Substitutions in a nanobody against a phage terminase small subunit

The target is the P27 family phage terminase small subunit from Ezakiella coagulans.

Target sequence: MGYKLTKDEVQKQKQLKEDLTNELISQGKDKSYYFDLVNQYCEMFAICRALIADIKERGVSIAWANGEKQKGYKKNDSIAEFNKTNMQMLKILNELGLRGANIEVDNKNEVGSLL

Starting nanobody, numbered sequentially along the chain: QVQLVESGGGPVEAGGSLRLSCAASGRTDDIDAMAWFRQAPGKEREFLSVLVLSSGTQSIADSVKGRFTMSRDPAKITVYLQMNGLKPEDTAVYYCAALDLDSYFNLLSAESYDDWGQGTQVTVSS

Folding the sequences together gives this model.
Amino acid sequence: MGYKLTKDEVQKQKQLKEDLTNELISQGKDKSYYFDLVNQYCEMFAICRALIADIKERGVSIAWANGEKQKGYKKNDSIAEFNKTNMQMLKILNELGLRGANIEVDNKNEVGSLL
Amino acid sequence: QVQLVESGGGPVEAGGSLRLSCAASGRTDDIDAMAWFRQAPGKEREFLSVLVLSSGTQSIADSVKGRFTMSRDPAKITVYLQMNGLKPEDTAVYYCAALDLDSYFNLLSAESYDDWGQGTQVTVSS
């Protein structure tokens, strides 16, 4: 896909990587498995930004035609894909021990704001 | 285009101490973490420690925990490895490495580090 993260989004993605990495180290979770999950989470962040950009550009309802006699509107497929990707991101946070509860993560506001 | 220069190695008797330094120069604005590895003859490079430059957060390998301490100079991109209670099995070439978090990373894996020093020899005698 041709979507490129904005400069602000690149900076947020990098800050998220650092925050998650620092929290993993502070919790004694500095292991390859957890670093893999951080990498996956940050890739899904970029996917979510691309899906949101598509929804903003094409809207939630997209004109549909099948020949001249069948016309209407359908949901933008990016909405469903965004929901699936966002749900997987929440599962990764849960696996890291950093899900939406604010008690165990010093940078909760930044992680929560990405969702 | 990043140059990493290690110093402080050399011969030392068992039980002794050494302090290694690694100075980074060149295009250092992309360095997110710096690490120490070592490689004994006939073995693969072994992770020792890593420091995330922005936060100072550190990880240190269990094999050297309690004996080795990593630190940084806050005024420049220089990291240190203080090695105490040295043993003959600590004999190795010690490497400094630098990592950019922009791509896939594993802080414990040598493969994630883009820039390496030439290494400094530490030889611990009985």

All structures and binding outcomes here are computed predictions, not measurements.

What is your verdict on Q58S, in the binder's CDR2: tighter, looser or the same predicted binding? About the same. Gln58 only grazes the target's Ile25, as does the shorter serine. Nearby, the binder's Val52 replaces Thr57 against the target's Asn22, and its Ser54 loses a hydrogen bond to the target's Glu18. The starting sequence remains the best design so far.

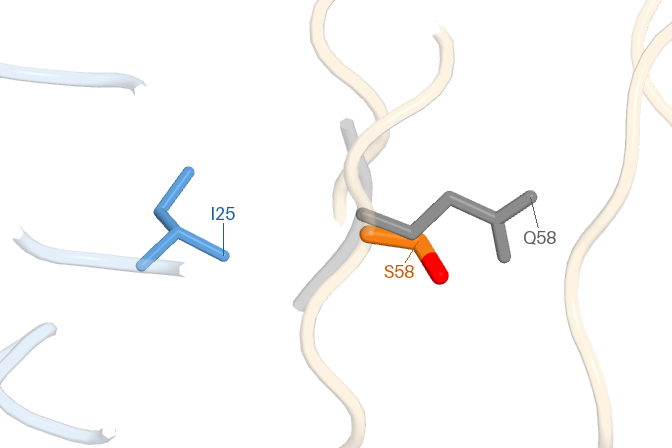
Q58S beside the target's Ile25, with the old side chain in gray, the new one in orange and target residues in blue. These views use one predicted model apiece and draw its polar contacts as dashes; the discussion ignores those that don't recur across predictions.

In terms of predicted binding, is F105G, in CDR3, an improvement or a regression? A regression. Phe105 rests against the target's Lys17, Phe35, Val38 and Asn39, and its backbone hydrogen-bonds to Asn39. With glycine, the candidate cannot be placed reliably on the target. The ring probably fills a space between two helices, which glycine would leave empty.

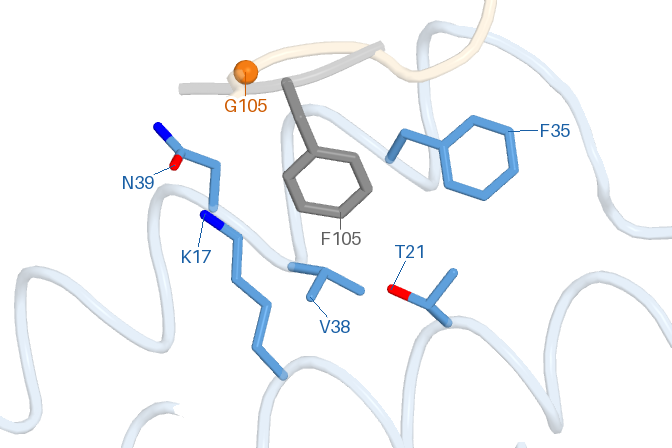
F105G among the target's Lys17, Thr21, Phe35, Val38 and Asn39.

Does Q58N push the predicted affinity up or down? Neither direction, it seems. Asparagine keeps the amide on a shorter side chain and still only brushes the target's Ile25. With glutamine, serine and asparagine performing alike, this binder position appears to contribute little.

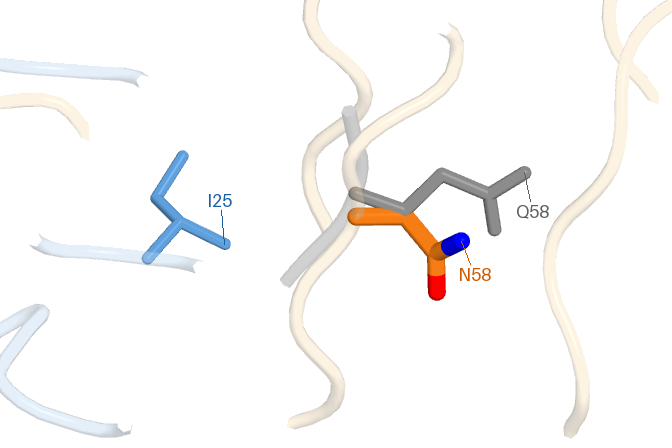
Q58N next to the target's Ile25.

Should we expect tighter, looser or unchanged binding from Y104P, in CDR3? Essentially unchanged. Tyr104 hydrogen-bonds to the target's Asp36 and lies against Asn39, whereas proline merely skims Lys17 and Asn39. New contacts, from the binder's Val52 to the target's Glu18 and from its Phe105 to the target's Thr21, may compensate, or the tyrosine may simply matter little.

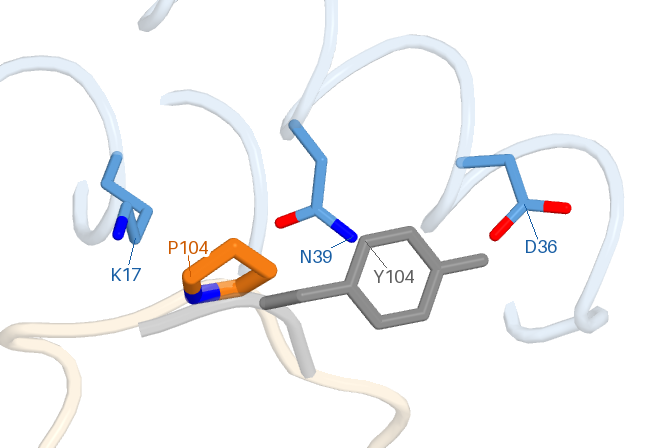
Y104P with the target's Lys17, Asp36 and Asn39.

Is S54N, in CDR2, a predicted improvement or a regression? Neither; it performs on par. Serine and asparagine both hydrogen-bond to the target's Glu18, so one small polar donor apparently stands in for the other. The binder's Phe105 again reaches the target's Thr21, without evident benefit.

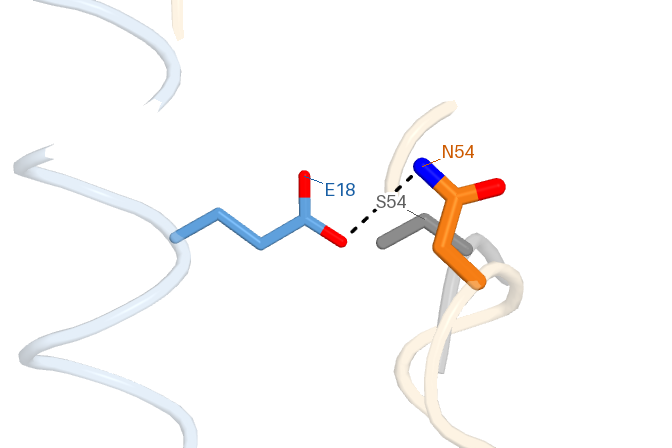
S54N facing the target's Glu18.

Which way would you say Y104I moves the modelled affinity? Neither way, to speak of. Isoleucine keeps the contact with the target's Asn39 but has no hydroxyl to offer Asp36. The binder's Asp102 and Phe105 gain packing against the target's Lys14 and Thr21, respectively. Once more, the tyrosine's hydrogen bond looks dispensable.

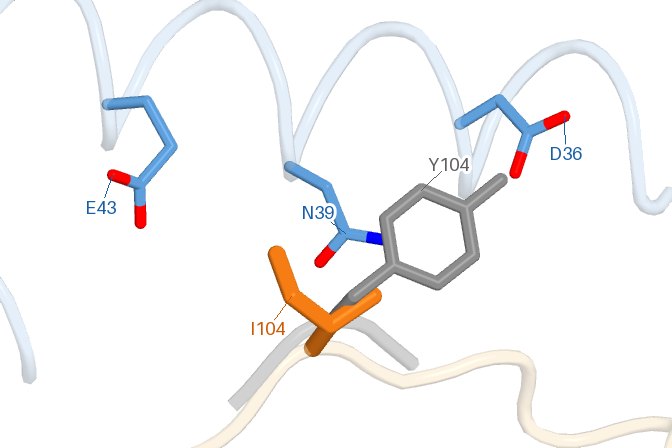
Y104I near the target's Asp36, Asn39 and Glu43.

How about S103I, in CDR3: is binding predicted to be tighter, looser or the same? Looser. Ser103 hydrogen-bonds through its backbone to the target's Lys17, and the isoleucine candidate yields no dependable binding arrangement. A backbone contact does not itself explain a side-chain preference, but a bulky, branched residue may distort the loop that presents it.

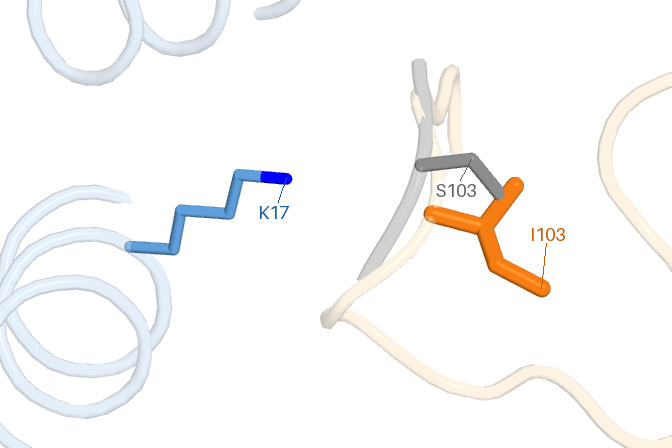
S103I beside the target's Lys17.

Taken together, do S59Y in CDR2 and D100S in CDR3 improve predicted binding or set it back? They set it far back. Ser59 sits against the target's Asp30 and hydrogen-bonds to it, while Asp100 only just reaches the target's Lys14. The new complex is too uncertain to show contacts, and this candidate alone cannot tell us which substitution is responsible.

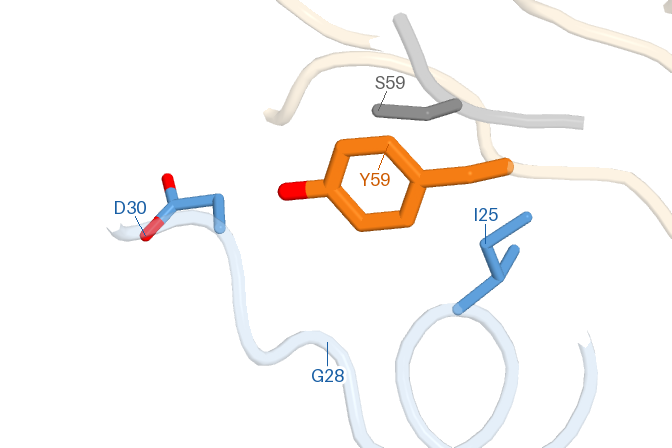
S59Y with the target's Ile25, Gly28 and Asp30.

Would L108D, in CDR3, send the computed affinity up or down? Down, and a long way. Leu108 lies against the target's Lys31 and Phe35, whose hydrocarbon stem and aromatic ring suit a nonpolar partner. With aspartate, no trustworthy complex emerges. Burying a charge there, close to the target's Asp30, is probably costly.

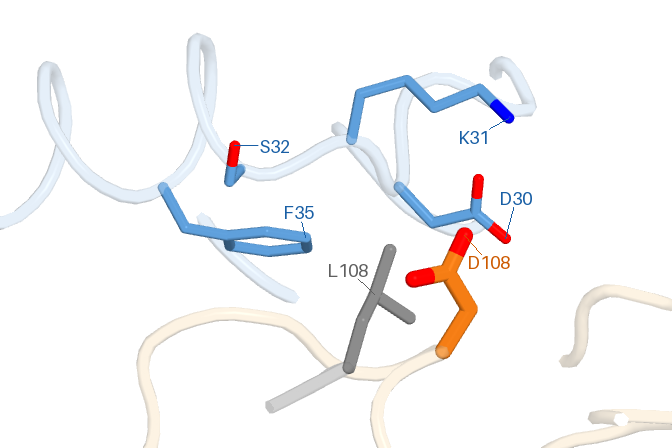
L108D among the target's Asp30, Lys31, Ser32 and Phe35.

What is your verdict on D100S alone: tighter, looser or the same? Tighter, by prediction, and this candidate becomes the best design so far. Asp100 has only a glancing contact with the target's Lys14, and serine has no consistent target contact at all. However, the binder's Leu101 now leans on the target's Lys17, and its Phe105 on the target's Thr21, so the benefit may come from how CDR3 settles. The result also points to S59Y as the likely problem in the earlier pair, perhaps because tyrosine is too large beside the target's Asp30.

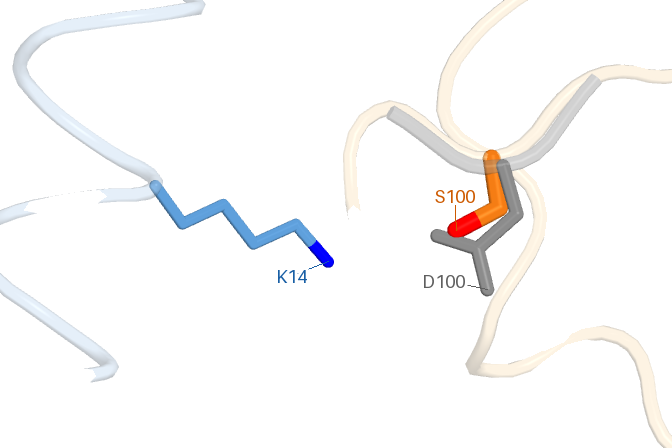
D100S near the target's Lys14.

With D100S carried forward, are S55Y in CDR2 and N106D in CDR3 together a predicted improvement or a regression? An improvement, and both are kept. Ser55 hydrogen-bonds to the target's Asn22, whereas tyrosine spreads along that helix over Glu18, Asp19 and Asn22 and hydrogen-bonds to Asp19. The binder's Thr57 picks up a hydrogen bond to the target's Asn22, while its Ser54 loses the one to the target's Glu18. Asp106, like the asparagine before it, touches and hydrogen-bonds to the target's Ser32. The tyrosine's broader contact is a tempting explanation, but neither substitution is tested alone, so the credit stays with the pair.

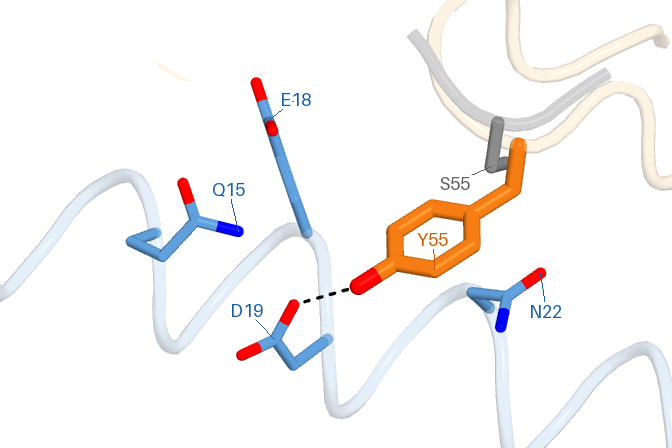
S55Y alongside the target's Gln15, Glu18, Asp19 and Asn22.

In your opinion, does L107Y, in CDR3, raise or lower the predicted affinity? It lowers it sharply. Leu107 nestles against the target's Thr21 and Phe35. Tyrosine keeps both contacts, reaches Ile25 and hydrogen-bonds to Thr21, yet the binder's Asp102 loses its salt bridge to the target's Lys14. Accommodating the larger ring may shift the loop, so that local gains are paid for elsewhere.

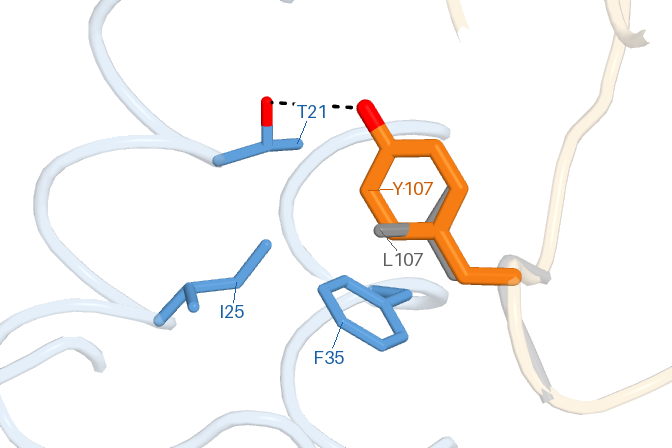
L107Y with the target's Thr21, Ile25 and Phe35.

Is modelled binding tighter, looser or the same with V52L, in CDR2? Tighter, and the substitution joins the best design so far. Valine hardly reaches the target's Thr21 and Ile25, while leucine, one carbon longer, fits against both and against Asn22. The likely gain is a gap filled with nonpolar surface, with no contacts lost elsewhere.

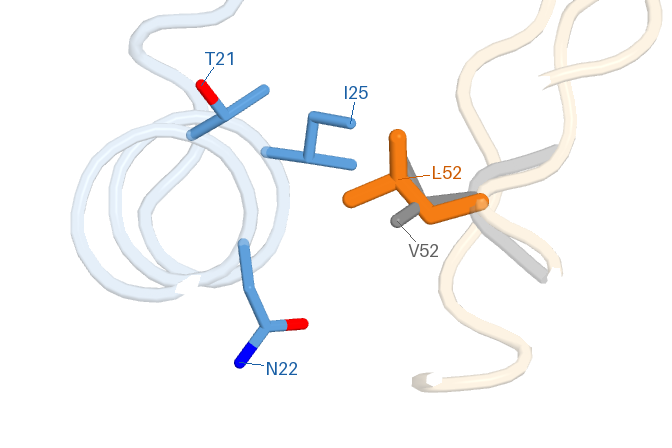
V52L facing the target's Thr21, Asn22 and Ile25.

From there, is L52M an improvement or a regression in predicted binding? Neither; the two are level, and leucine stays. Methionine covers the same target residues, Thr21, Asn22 and Ile25. This suggests that sufficient nonpolar reach matters more here than exact shape.

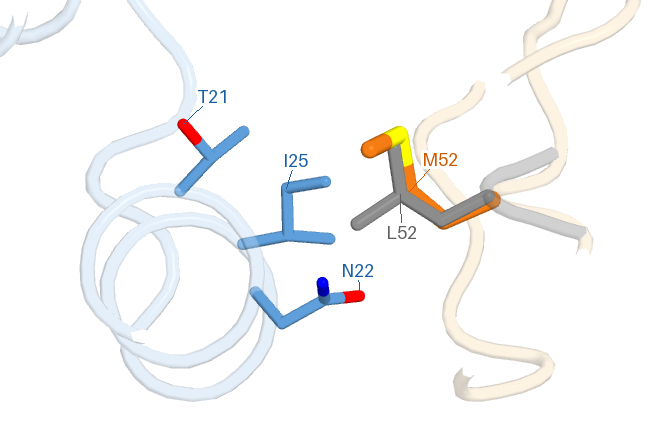
L52M facing the target's Thr21, Asn22 and Ile25.

Does L107T push the expected affinity up or down? Down. Threonine keeps leucine's contact with the target's Phe35 but loses Thr21. The binder's Leu108 also slips off the target's Phe35, and its Ser59 loses packing against the target's Asp30. Since both a larger and a smaller, more polar residue do worse, leucine's size and nonpolar character seem well matched to this spot.

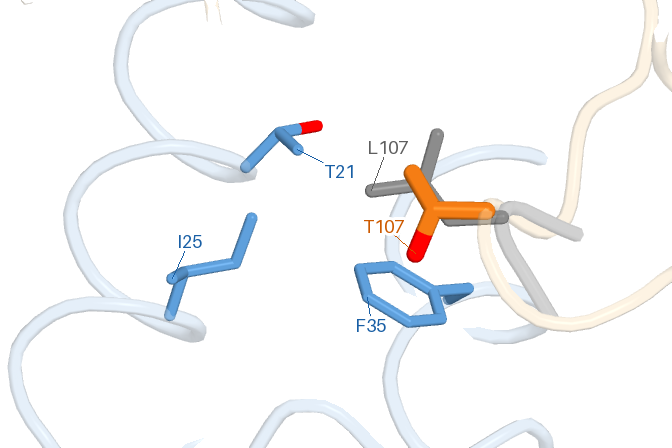
L107T with the target's Thr21, Ile25 and Phe35.

What would you predict for Y104N: tighter, looser or the same? Much the same, so tyrosine stays. Asparagine still lies against the target's Asn39 and hydrogen-bonds to Glu43 instead of Asp36, while the binder's Phe105 loses contact with the target's Lys17. Given the similar results with proline and isoleucine, position 104 appears tolerant.

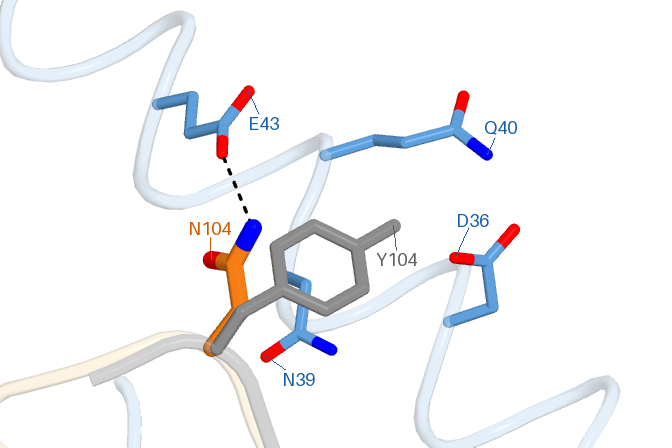
Y104N near the target's Asp36, Asn39, Gln40 and Glu43.

Is T57Y, in CDR2, a step forward or back for computed binding? A step back. Thr57 hydrogen-bonds to the target's Asn22 and touches Ile25, whereas tyrosine covers Asn22, Ile25 and Ser26 without that bond. The binder's Ser54 now hydrogen-bonds to the target's Asn22, and its Ser59 and Leu107 reach the target's Ile25, but its Tyr55 loses contact with the target's Glu18. A second large ring may crowd this stretch of helix, although the contacts do not settle the cause.

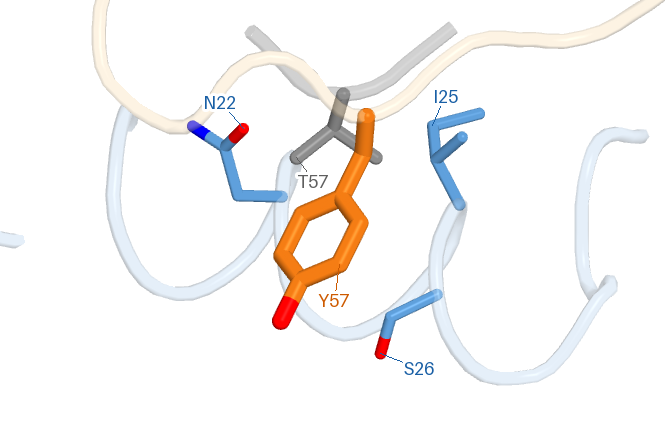
T57Y alongside the target's Asn22, Ile25 and Ser26.

Would you expect D106K to move affinity up or down? The prediction is steeply down. Lysine keeps aspartate's hydrogen bond to the target's Ser32 and even forms a salt bridge with Asp36, but no longer fits snugly against Ser32. The binder's Ser59, Phe105 and Leu108 lose packing against the target's Asp30, Lys17 and Lys31, respectively, while its Leu107 and Leu108 gain contacts with the target's Ile25 and Asp30. The long, positive side chain seems to rearrange the interface at a cost the salt bridge cannot repay.

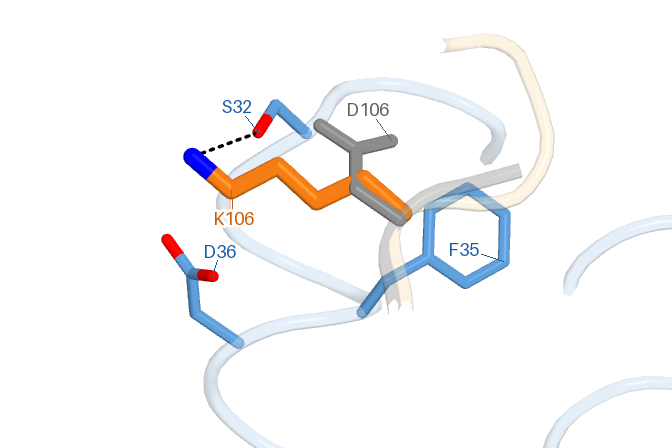
D106K with the target's Ser32, Phe35 and Asp36.

The best design overall carries V52L, S55Y, D100S and N106D. It is predicted to bind far better than the starting nanobody, and its interface is modelled with confidence.

Final sequence: QVQLVESGGGPVEAGGSLRLSCAASGRTDDIDAMAWFRQAPGKEREFLSVLLLSYGTQSIADSVKGRFTMSRDPAKITVYLQMNGLKPEDTAVYYCAALSLDSYFDLLSAESYDDWGQGTQVTVSS

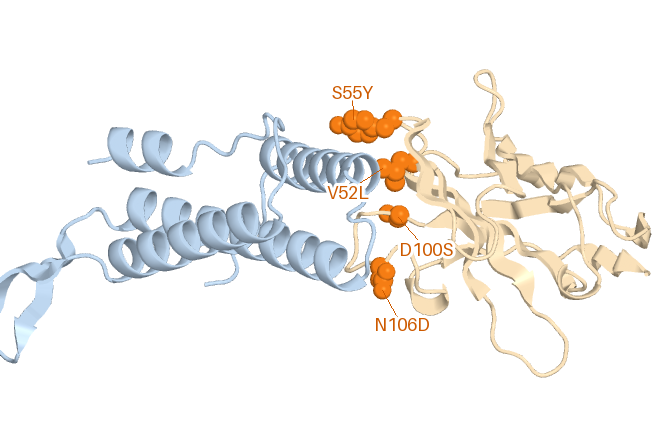
The whole final complex, with the target in pale blue, the binder in pale orange and the side chains that differ from the start as orange spheres.

So what does this target want from a binder? The predictions favor a nonpolar CDR3 core of Phe105, Leu107 and Leu108, gathered around the target's Phe35 and reaching Thr21. In CDR2, they favor leucine or methionine at 52 against the target's Thr21, Asn22 and Ile25, with small hydrogen-bonding residues at 57 and probably 59. Tyr55 and Asp106 are favored as a pair, and serine is preferred at 100 and 103. The best design also retains salt bridges from its Asp32 and Asp102 to the target's Lys14, though neither is tested directly.

Binder positions 54, 58 and 104 accept the alternatives tried, with no predicted gain. The predictions argue against removing the ring at 105, putting a negative charge at 108 or lysine at 106, replacing Leu107 with a larger or a smaller polar residue, and adding bulk at 57, 103 and probably 59. On this surface, they favor filling a gap while keeping the core intact over adding a hydrogen bond or salt bridge that unsettles its neighbors.